# Shaping a nanobody interface against an ABM domain

The target was an ABM domain-containing protein from Sordariomycetes.

Target sequence: MASNHGISLHVTVYIDPENVSKFLEYFKPVYDKVVAEPECTFFEVYQSPEDPGTLHWVENWNQTTDWLLNVQIPKDYYKEYFAATEPMFVKPREFKVYNRLGSQYYTAK

Starting nanobody, numbered sequentially along its chain: QLQLVESGGGLVQAGGSMRLSCAASRNIKHDLPGWHRQAPGKQRELVAKILDDLTAYADSVKGRFTISRDNTKNTVYLQMNSLKVEDTAVYYCAAGDLAKKKLYWGQGTQVTVSS

This is the structural model for those sequences.
């Protein structure tokens, strides 16, 4: 029997360090909308200590990659963010998807 | 402005394979490029969509069709294997300009699968 514990989407972006604050200004409204979605079960953003222009975040969804591309990503509230932030990337954004293994390997305090 | 041009359609026997190409007038890797199709008398339906490494497919084509891209050529591909008569349709390439809230379409290319 296949277990469906959802997915974890890992995103990395590469920005000139001078533009990180501006990036986060466009990012925050989308973050607020995303974490309000009932399907989003975790969201956290990180910054590389060695390269301040490298940001990474994790989004856990109780849905499939197919759902993410067909239902979530097309939502209108991403549009300003994509338009404003795409020119800031100094190299291509990276996506990686992992299957979540369930509560046996998940802890938040 | 974004122009999309499909190619590769034609006549193919059931069980056969065909590869469609969509050449874009600029880089579209972040514009959610994808393929749609419309059979006679049917509504246009999504077939496949790609964002970087992430892909999604209509249930009716999973395991048979593969979307891919070559960003150095601004081109998106649809590899169609194990074709069925039910796959007969005009296939359209589409991509969005999310900043302008506009969806761009190609002219379409006919795929006809004969039994």
């Amino acid at each position: 029997m296949a277990s469906n514990h959802g997915i974890s989407l890992h995103v990395t972006v590469y920005i000139d360090p001078e533009n990180v604050s501006k990036f986060l200004e466009y990012f925050k409204p989308v973050y607020d909308k995303v974490v309000a979605e009932p399907e989003c079960t975790f969201f956290e953003v990180y910054q590389s200590p060695e390269d301040p222009g490298t940001l990474h975040w994790v989004e856990n969804w109780n849905q499939t990659t197919d759902w993410l591309l067909n239902v979530q990503i097309p939502k209108d509230y991403y549009k300003e963010y994509f338009a404003a932030t795409e020119p800031m990337f100094v190299k291509p954004r990276e996506f990686k998807v992992y299957n979540r293994l369930g509560s046996q390997y998940y802890t938040a305090k | 402005q974004l122009q999309l041009v499909e190619s590769g359609g034609g006549l193919v026997q059931a069980g056969g394979s065909m590869r469609l190409s969509c050449a874009a007038s600029r880089n579209i890797k972040h514009d959610l490029p994808g393929w749609h199709r419309q059979a006679p008398g049917k509504q246009r339906e999504l077939v496949a969509k790609i964002l970087d490494d992430l892909t999604a497919y209509a249930d009716s084509v999973k395991g048979r069709f593969t979307i891919s891209r070559d960003n150095t050529k601004n081109t998106v591909y649809l590899q169609m294997n194990s074709l069925k008569v039910e796959d007969t349709a005009v296939y359209y390439c589409a991509a969005g300009d999310l900043a302008k809230k506009k969806l761009y379409w190609g002219q379409g290319t006919q795929v006809t699968v004969s039994s």

All structures and outcomes were computed rather than measured, with each change judged from its predicted interface.

## The CDR1 and CDR2 loops

The p.Lys29Asp + p.Leu54Asp + p.Ala99Gly mutant was predicted to leave the binder less able to bind the target. Binder Leu54 had rested against target Thr65, Leu69 and Phe95, while the other replaced residues made little contact. No reliable complex emerged. A charge on that largely hydrophobic patch was a plausible cause, though it was not tested alone.

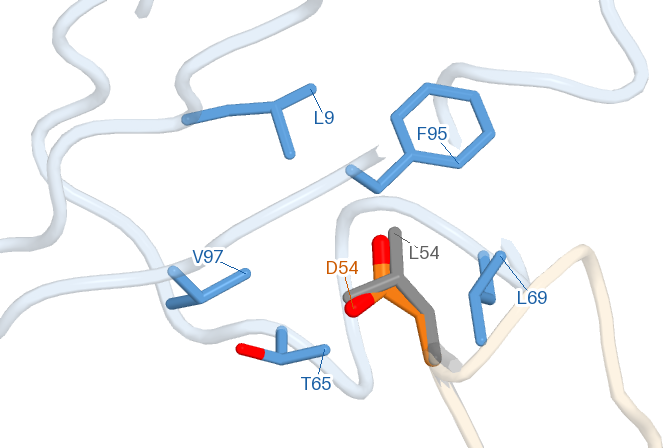
The p.Leu54Asp replacement laid onto the earlier pose, old side chain gray and new orange, with target Thr65, Leu69 and Phe95 in blue. In every panel, a dashed line is a polar contact in that particular model; only those that persist from model to model count as bonds in the text.

If the binder underwent p.His30Tyr + p.Asp52Ile + p.Thr55Asn, its complex was expected to form less readily than the incumbent's. Binder His30 had hydrogen-bonded to target Glu86, and binder Asp52 had formed a salt bridge with target Arg93; binder Thr55 only grazed the surface. The mutant could not be placed reliably, and the replacements' effects could not be separated.

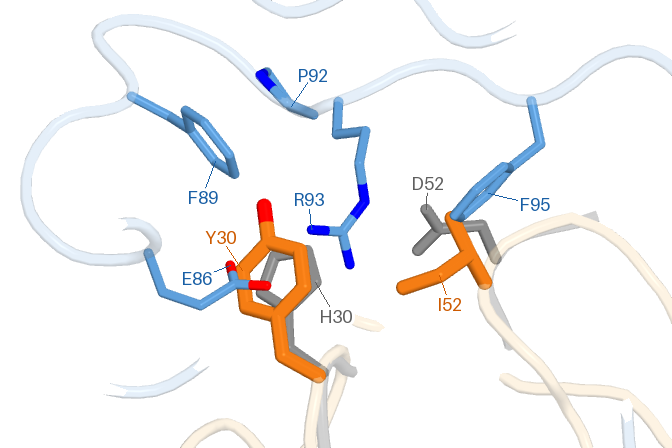
The p.His30Tyr + p.Asp52Ile replacements laid onto the earlier pose, with target Glu86, Arg93 and Phe95.

With p.Lys29Ile + p.His30Arg + p.Ala56Arg, the modelled binder held the target less firmly. The binder's small Ala56 had fitted against Asp66 and Leu69 on a target helix. Arginine may have crowded that spot, but without a dependable structure the other replacements remained suspects too.

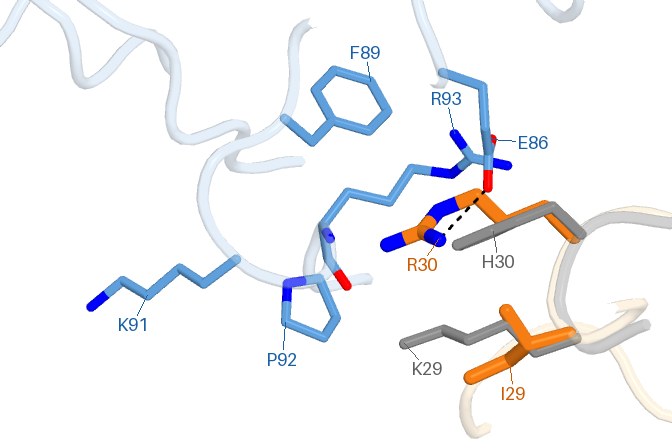
The p.Lys29Ile + p.His30Arg replacements, with target Glu86, Pro92 and Arg93.

After p.Lys29Ile + p.Pro33Val + p.Asp53Ser, predicted affinity increased, and this mutant became the incumbent. Binder Ser53 hydrogen-bonded to the backbone of target Phe95, a strand residue that aspartate had only brushed. Binder Ile29 and His30 gained contact with target Pro92, and binder Lys49 bonded to the backbone of target Leu69. Binder Val33 made no lasting contact, and binder Leu32 left target Ile73. The added bonds and packing probably helped, though no single replacement could be credited.

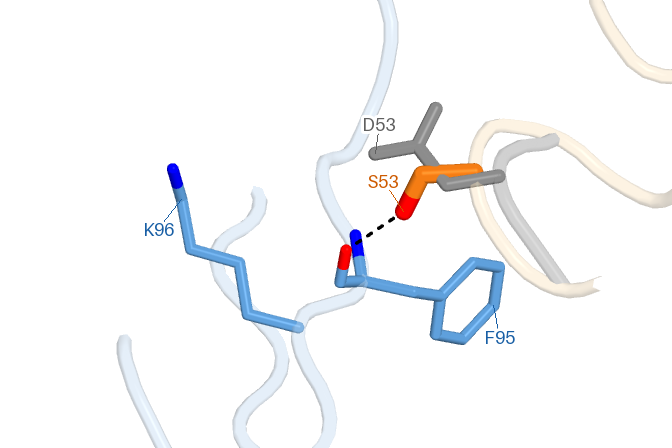
The p.Asp53Ser replacement, with target Phe95 and Lys96.

## Facing the target's helices

Relative to the incumbent, p.Leu98Ile was predicted to be detrimental to binding. At this CDR3 position, both side chains lay against target Phe82, so the contacts did not explain the loss. Isoleucine branches nearer the backbone and may have fitted less comfortably.

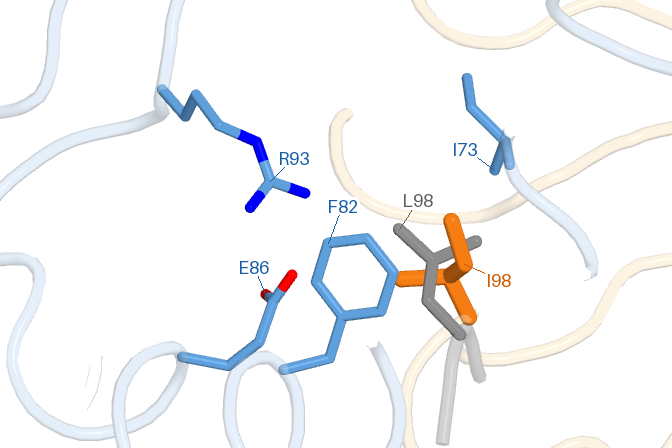
The p.Leu98Ile replacement, with target Ile73 and Phe82.

The p.Ala56Arg mutant was predicted to be far less able to bind. Alanine's close fit against target Asp66 and Leu69 gave way to no credible complex. Although arginine could in principle pair with the aspartate, the result suggested that room mattered more here than complementary charge.

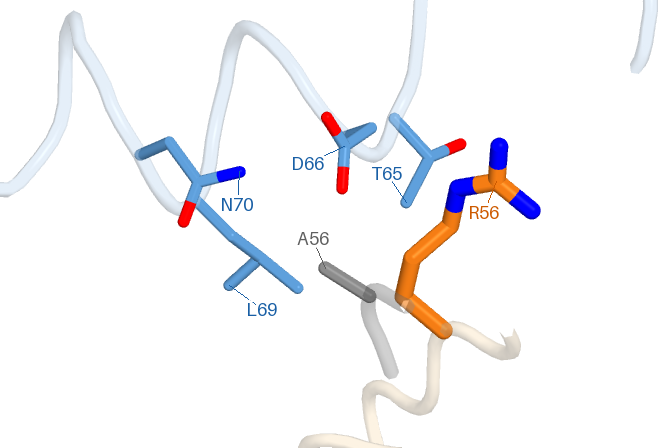
The p.Ala56Arg replacement, with target Asp66 and Leu69.

If the binder carried p.Asp52Asn + p.Leu98Gln + p.Ala99Asp, its complex was expected to form far less readily. Binder Leu98 and Ala99 had covered target Phe82 and Ala83, and binder Asp52 had paired with target Arg93. The mutant's placement was uncertain. Polar groups are costly to strip of water, which may have made them poor partners for that nonpolar helix face.

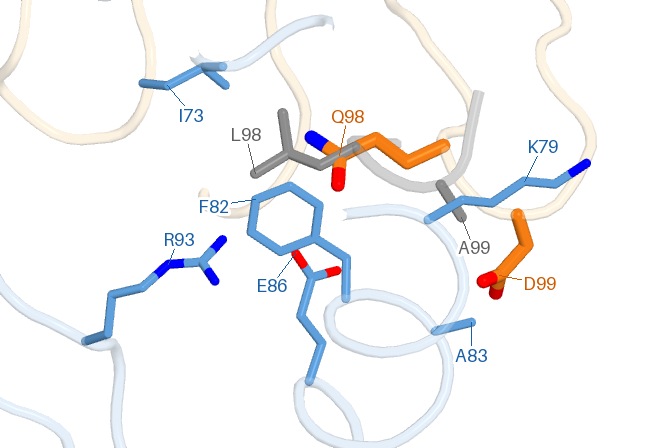
The p.Leu98Gln + p.Ala99Asp replacements laid onto the earlier pose, with target Phe82 and Ala83.

With p.Ser53His + p.Leu98Asp + p.Ala99Val, the modelled binder held the target far less firmly. The replaced residues had supplied a hydrogen bond to target Phe95 and packing on target Phe82 and Ala83. No trustworthy arrangement remained. A carboxylate facing an aromatic ring, or extra bulk at either other position, could have been responsible.

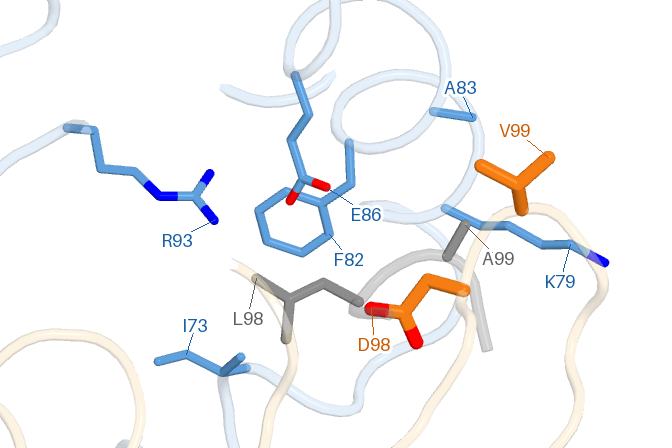
The p.Leu98Asp + p.Ala99Val replacements laid onto the earlier pose, with target Phe82, Ala83 and Glu86.

After p.Leu98Pro, predicted affinity decreased. The binder shifted, and proline met target Pro74 instead of Phe82. Binder Lys49 and Asp97 gained salt bridges to target Asp66 and Lys79, respectively, but CDR1 left target Pro92 and the backbone bond to target Leu69 disappeared. The new polar contacts apparently did not repay those losses.

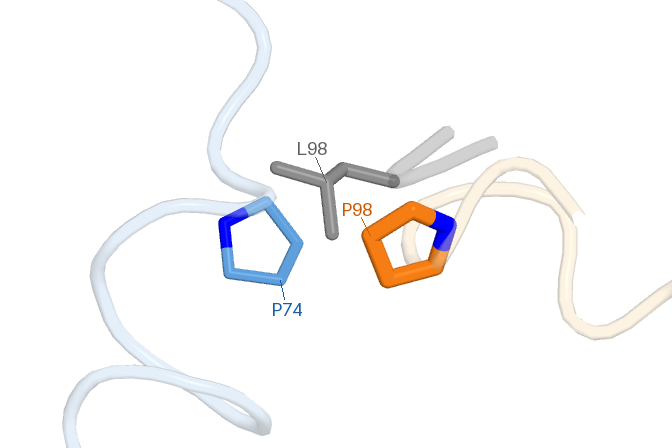
The p.Leu98Pro replacement, with the old binder laid onto the new pose near target Pro74.

## Along the target's strands and the adjoining helix

The p.Asp52Asn replacement was predicted to be roughly neutral for binding. This CDR2 residue exchanged its salt bridge with target Arg93 for a hydrogen bond to that residue's backbone, while staying against target Phe95. The charge therefore seemed dispensable. The incumbent was retained.

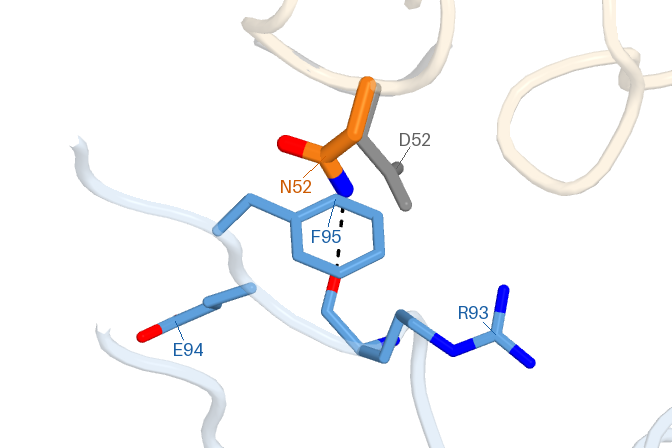
The p.Asp52Asn replacement, with target Arg93 and Phe95.

The p.Leu54Ile mutant was predicted to be about as able to bind as the incumbent, and was not adopted. Isoleucine lost touch with target Leu9 but still met target Leu69, Phe95 and Val97. This hydrophobic patch, spanning helix and strands, appeared to tolerate a change in branching.

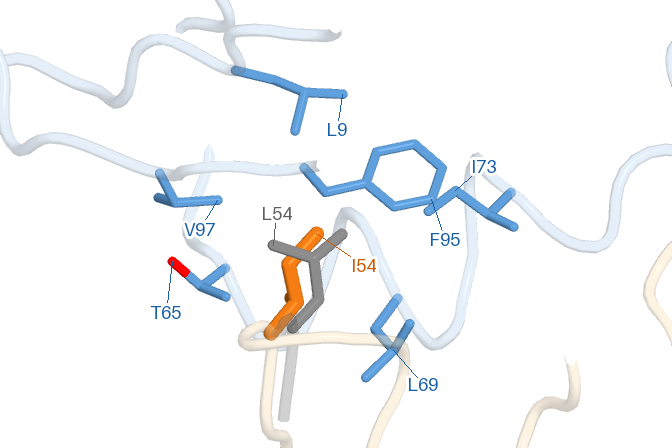
The p.Leu54Ile replacement, with target Leu9, Leu69, Phe95 and Val97.

If the binder underwent p.Ser53Asn + p.Thr55Ile + p.Leu98Arg, its complex was expected to form less readily. Binder Asn53 kept the backbone bond to target Phe95, and binder Ile55 stayed peripheral. Binder Arg98 lay on target Phe82 and paired with target Glu86, but came close to target Arg93. That repulsion, or binder Lys49's lost bond to target Leu69, may have outweighed the salt bridge.

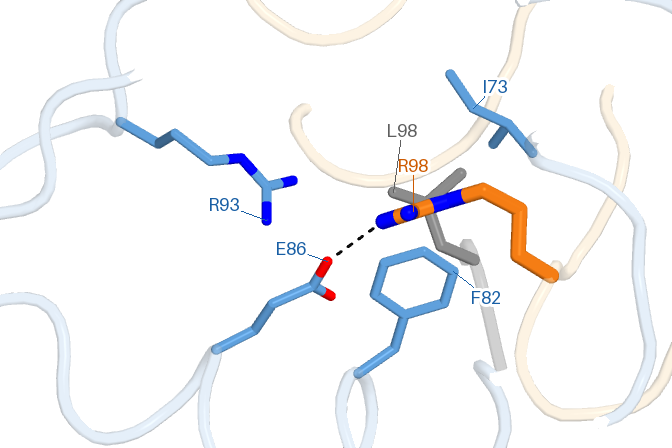
The p.Leu98Arg replacement, with target Phe82, Glu86 and Arg93.

## CDR1, CDR3 and the target's loops

With p.His30Tyr alone, the modelled binder held the target far more firmly, and this became the incumbent. Histidine had leaned on target Pro92; tyrosine lay against target Glu86, Phe89 and Arg93. Its larger ring probably covered this surface better, since even charged side chains offer nonpolar stems for packing. The same replacement had earlier lost in combination, showing how a grouped result can conceal a useful change.

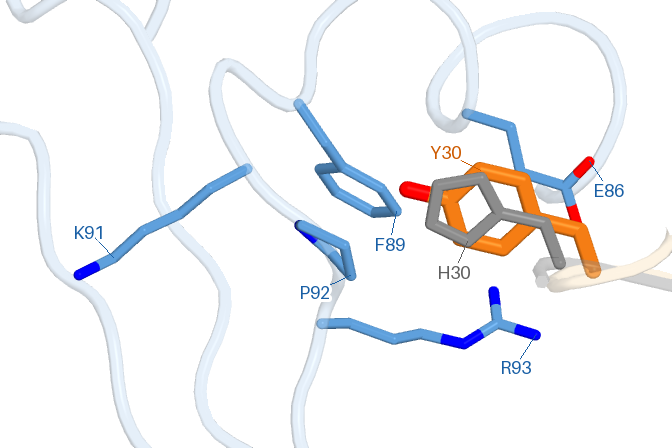
The p.His30Tyr replacement, with target Glu86, Phe89, Pro92 and Arg93.

After p.Ala56Asn + p.Ala99Ile + p.Lys101Tyr, predicted affinity fell sharply. Both binder alanines had sat against target helices, while binder Lys101 had bonded to the backbone of target Pro74 and formed a salt bridge with target Asp76. No convincing complex was found. Crowding at the alanine sites was one possible cause, inseparable here from the change of lysine to tyrosine.

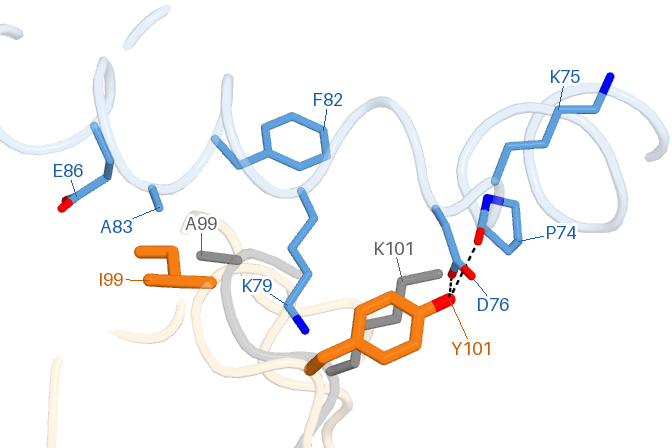
The p.Ala99Ile + p.Lys101Tyr replacements, with target Pro74, Asp76, Phe82 and Ala83.

The p.Lys101His replacement was predicted to be strongly beneficial for binding and was carried forward. Histidine gave up lysine's hydrogen bond and salt bridge, settling against target Asp76 and Lys79, while binder Leu98 gained contact with target Ile73. A compact, mostly neutral ring may have suited this mixed-charge surface better than a flexible cation.

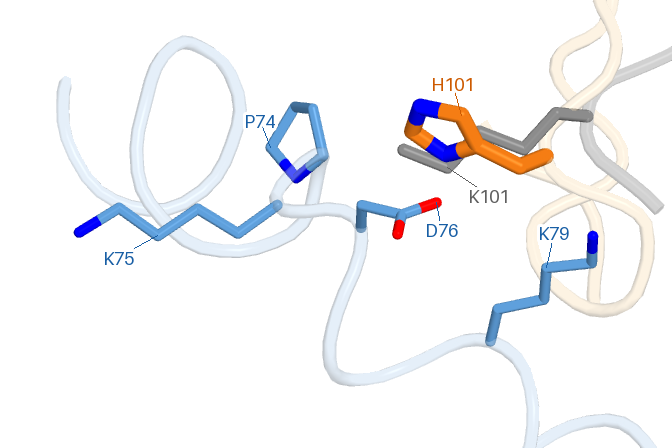
The p.Lys101His replacement, with target Pro74, Asp76 and Lys79.

## The hydrophobic patches

The p.Leu32Ile + p.Leu98Trp + p.His101Lys mutant was predicted to be far less able to bind. Binder Leu32 had only skimmed the target, whereas binder Leu98 had nestled against target Ile73 and Phe82. The binding geometry became uncertain. Tryptophan may have been too large, but restoring lysine also undid the preceding gain.

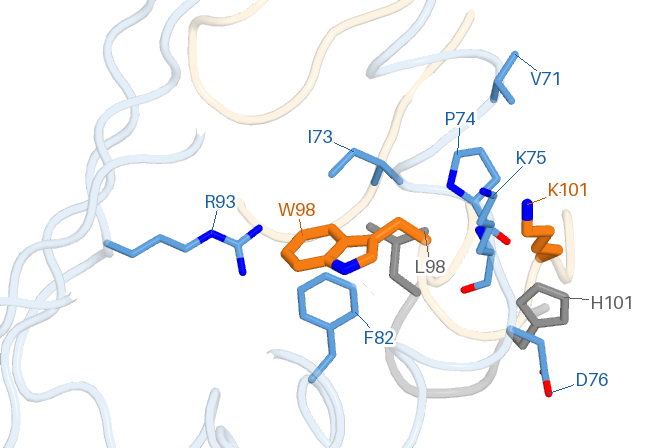
The p.Leu98Trp + p.His101Lys replacements laid onto the earlier pose, with target Ile73, Asp76 and Phe82.

If the binder carried p.Leu54Gln, its complex was expected to form far less readily. Leucine had engaged target Leu9, Thr65, Leu69, Phe95 and Val97. Glutamine found no stable partner, and the binder docked differently. Together with the tolerated isoleucine and the losing aspartate combination, this suggested a need for a hydrophobic side chain.

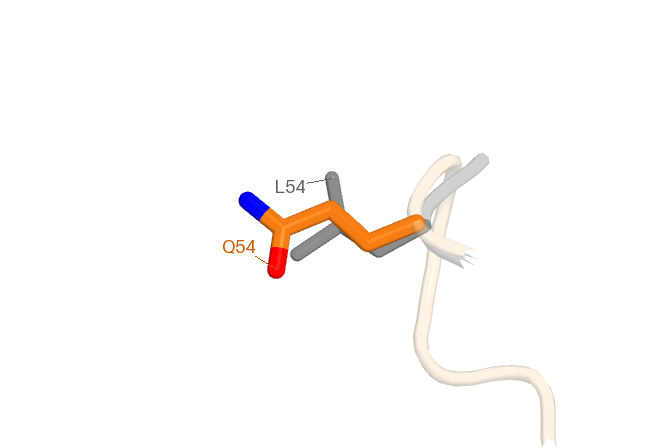
The p.Leu54Gln replacement, with the old binder laid onto the new pose.

With p.Leu98Pro, now in the incumbent bearing Tyr30 and His101, the modelled binder held the target far less firmly. Proline still touched target Ile73 and Phe82, but binder Ala99 left target Ala83, and binder His101 traded packing on target Asp76 for a hydrogen bond. Proline's constrained backbone may have distorted CDR3, consistent with its earlier loss.

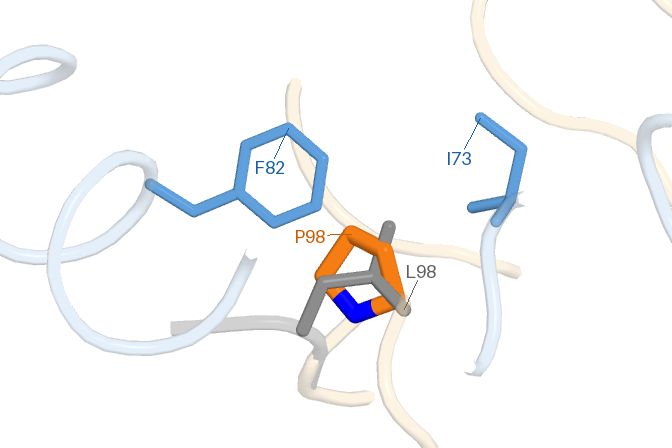
The p.Leu98Pro replacement, with target Ile73 and Phe82.

## The whole interface

The best design carried p.Lys29Ile + p.His30Tyr + p.Pro33Val + p.Asp53Ser + p.Lys101His. It was predicted to bind far better than the start, with a confidently modelled interface.

Final sequence: QLQLVESGGGLVQAGGSMRLSCAASRNIIYDLVGWHRQAPGKQRELVAKILDSLTAYADSVKGRFTISRDNTKNTVYLQMNSLKVEDTAVYYCAAGDLAKHKLYWGQGTQVTVSS

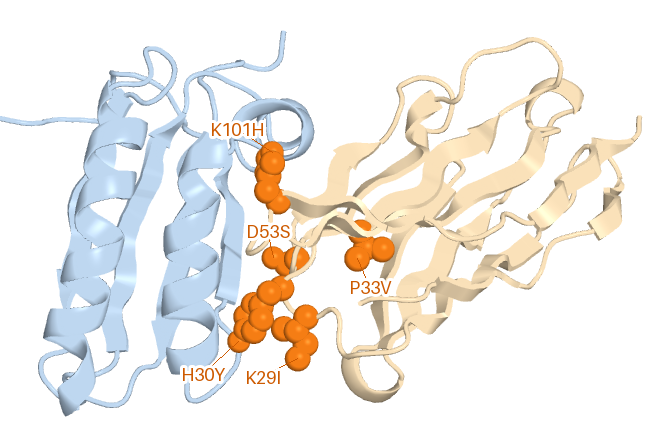
The final complex, target pale blue and binder pale orange, with side chains that differ from the start as orange spheres.

In the binder's CDR2, the predictions favored an aliphatic side chain at 54, leucine or isoleucine, joining binder Leu51 against target Leu69 and Phe95. Binder Asp52 and Ser53 hydrogen-bonded to the target strand's backbone, although position 52 did not appear to need a charge. Binder Lys49 bonded to target Leu69 and Asn70, and the binder's framework Lys62 paired with target Asp66; neither lysine was varied.

In the other loops, the predictions favored tyrosine at binder position 30 against target Phe89, leucine at 98 against target Ile73 and Phe82, and histidine at 101 beside target Asp76 and Lys79. Alanine suited binder positions 56 and 99, though 99 was changed only in combinations.

They disfavored polar residues at binder position 54, bulk at 56, and proline or even isoleucine at 98. Overall, the predictions favored side chains that packed closely, and a salt bridge alone was no assurance of improvement.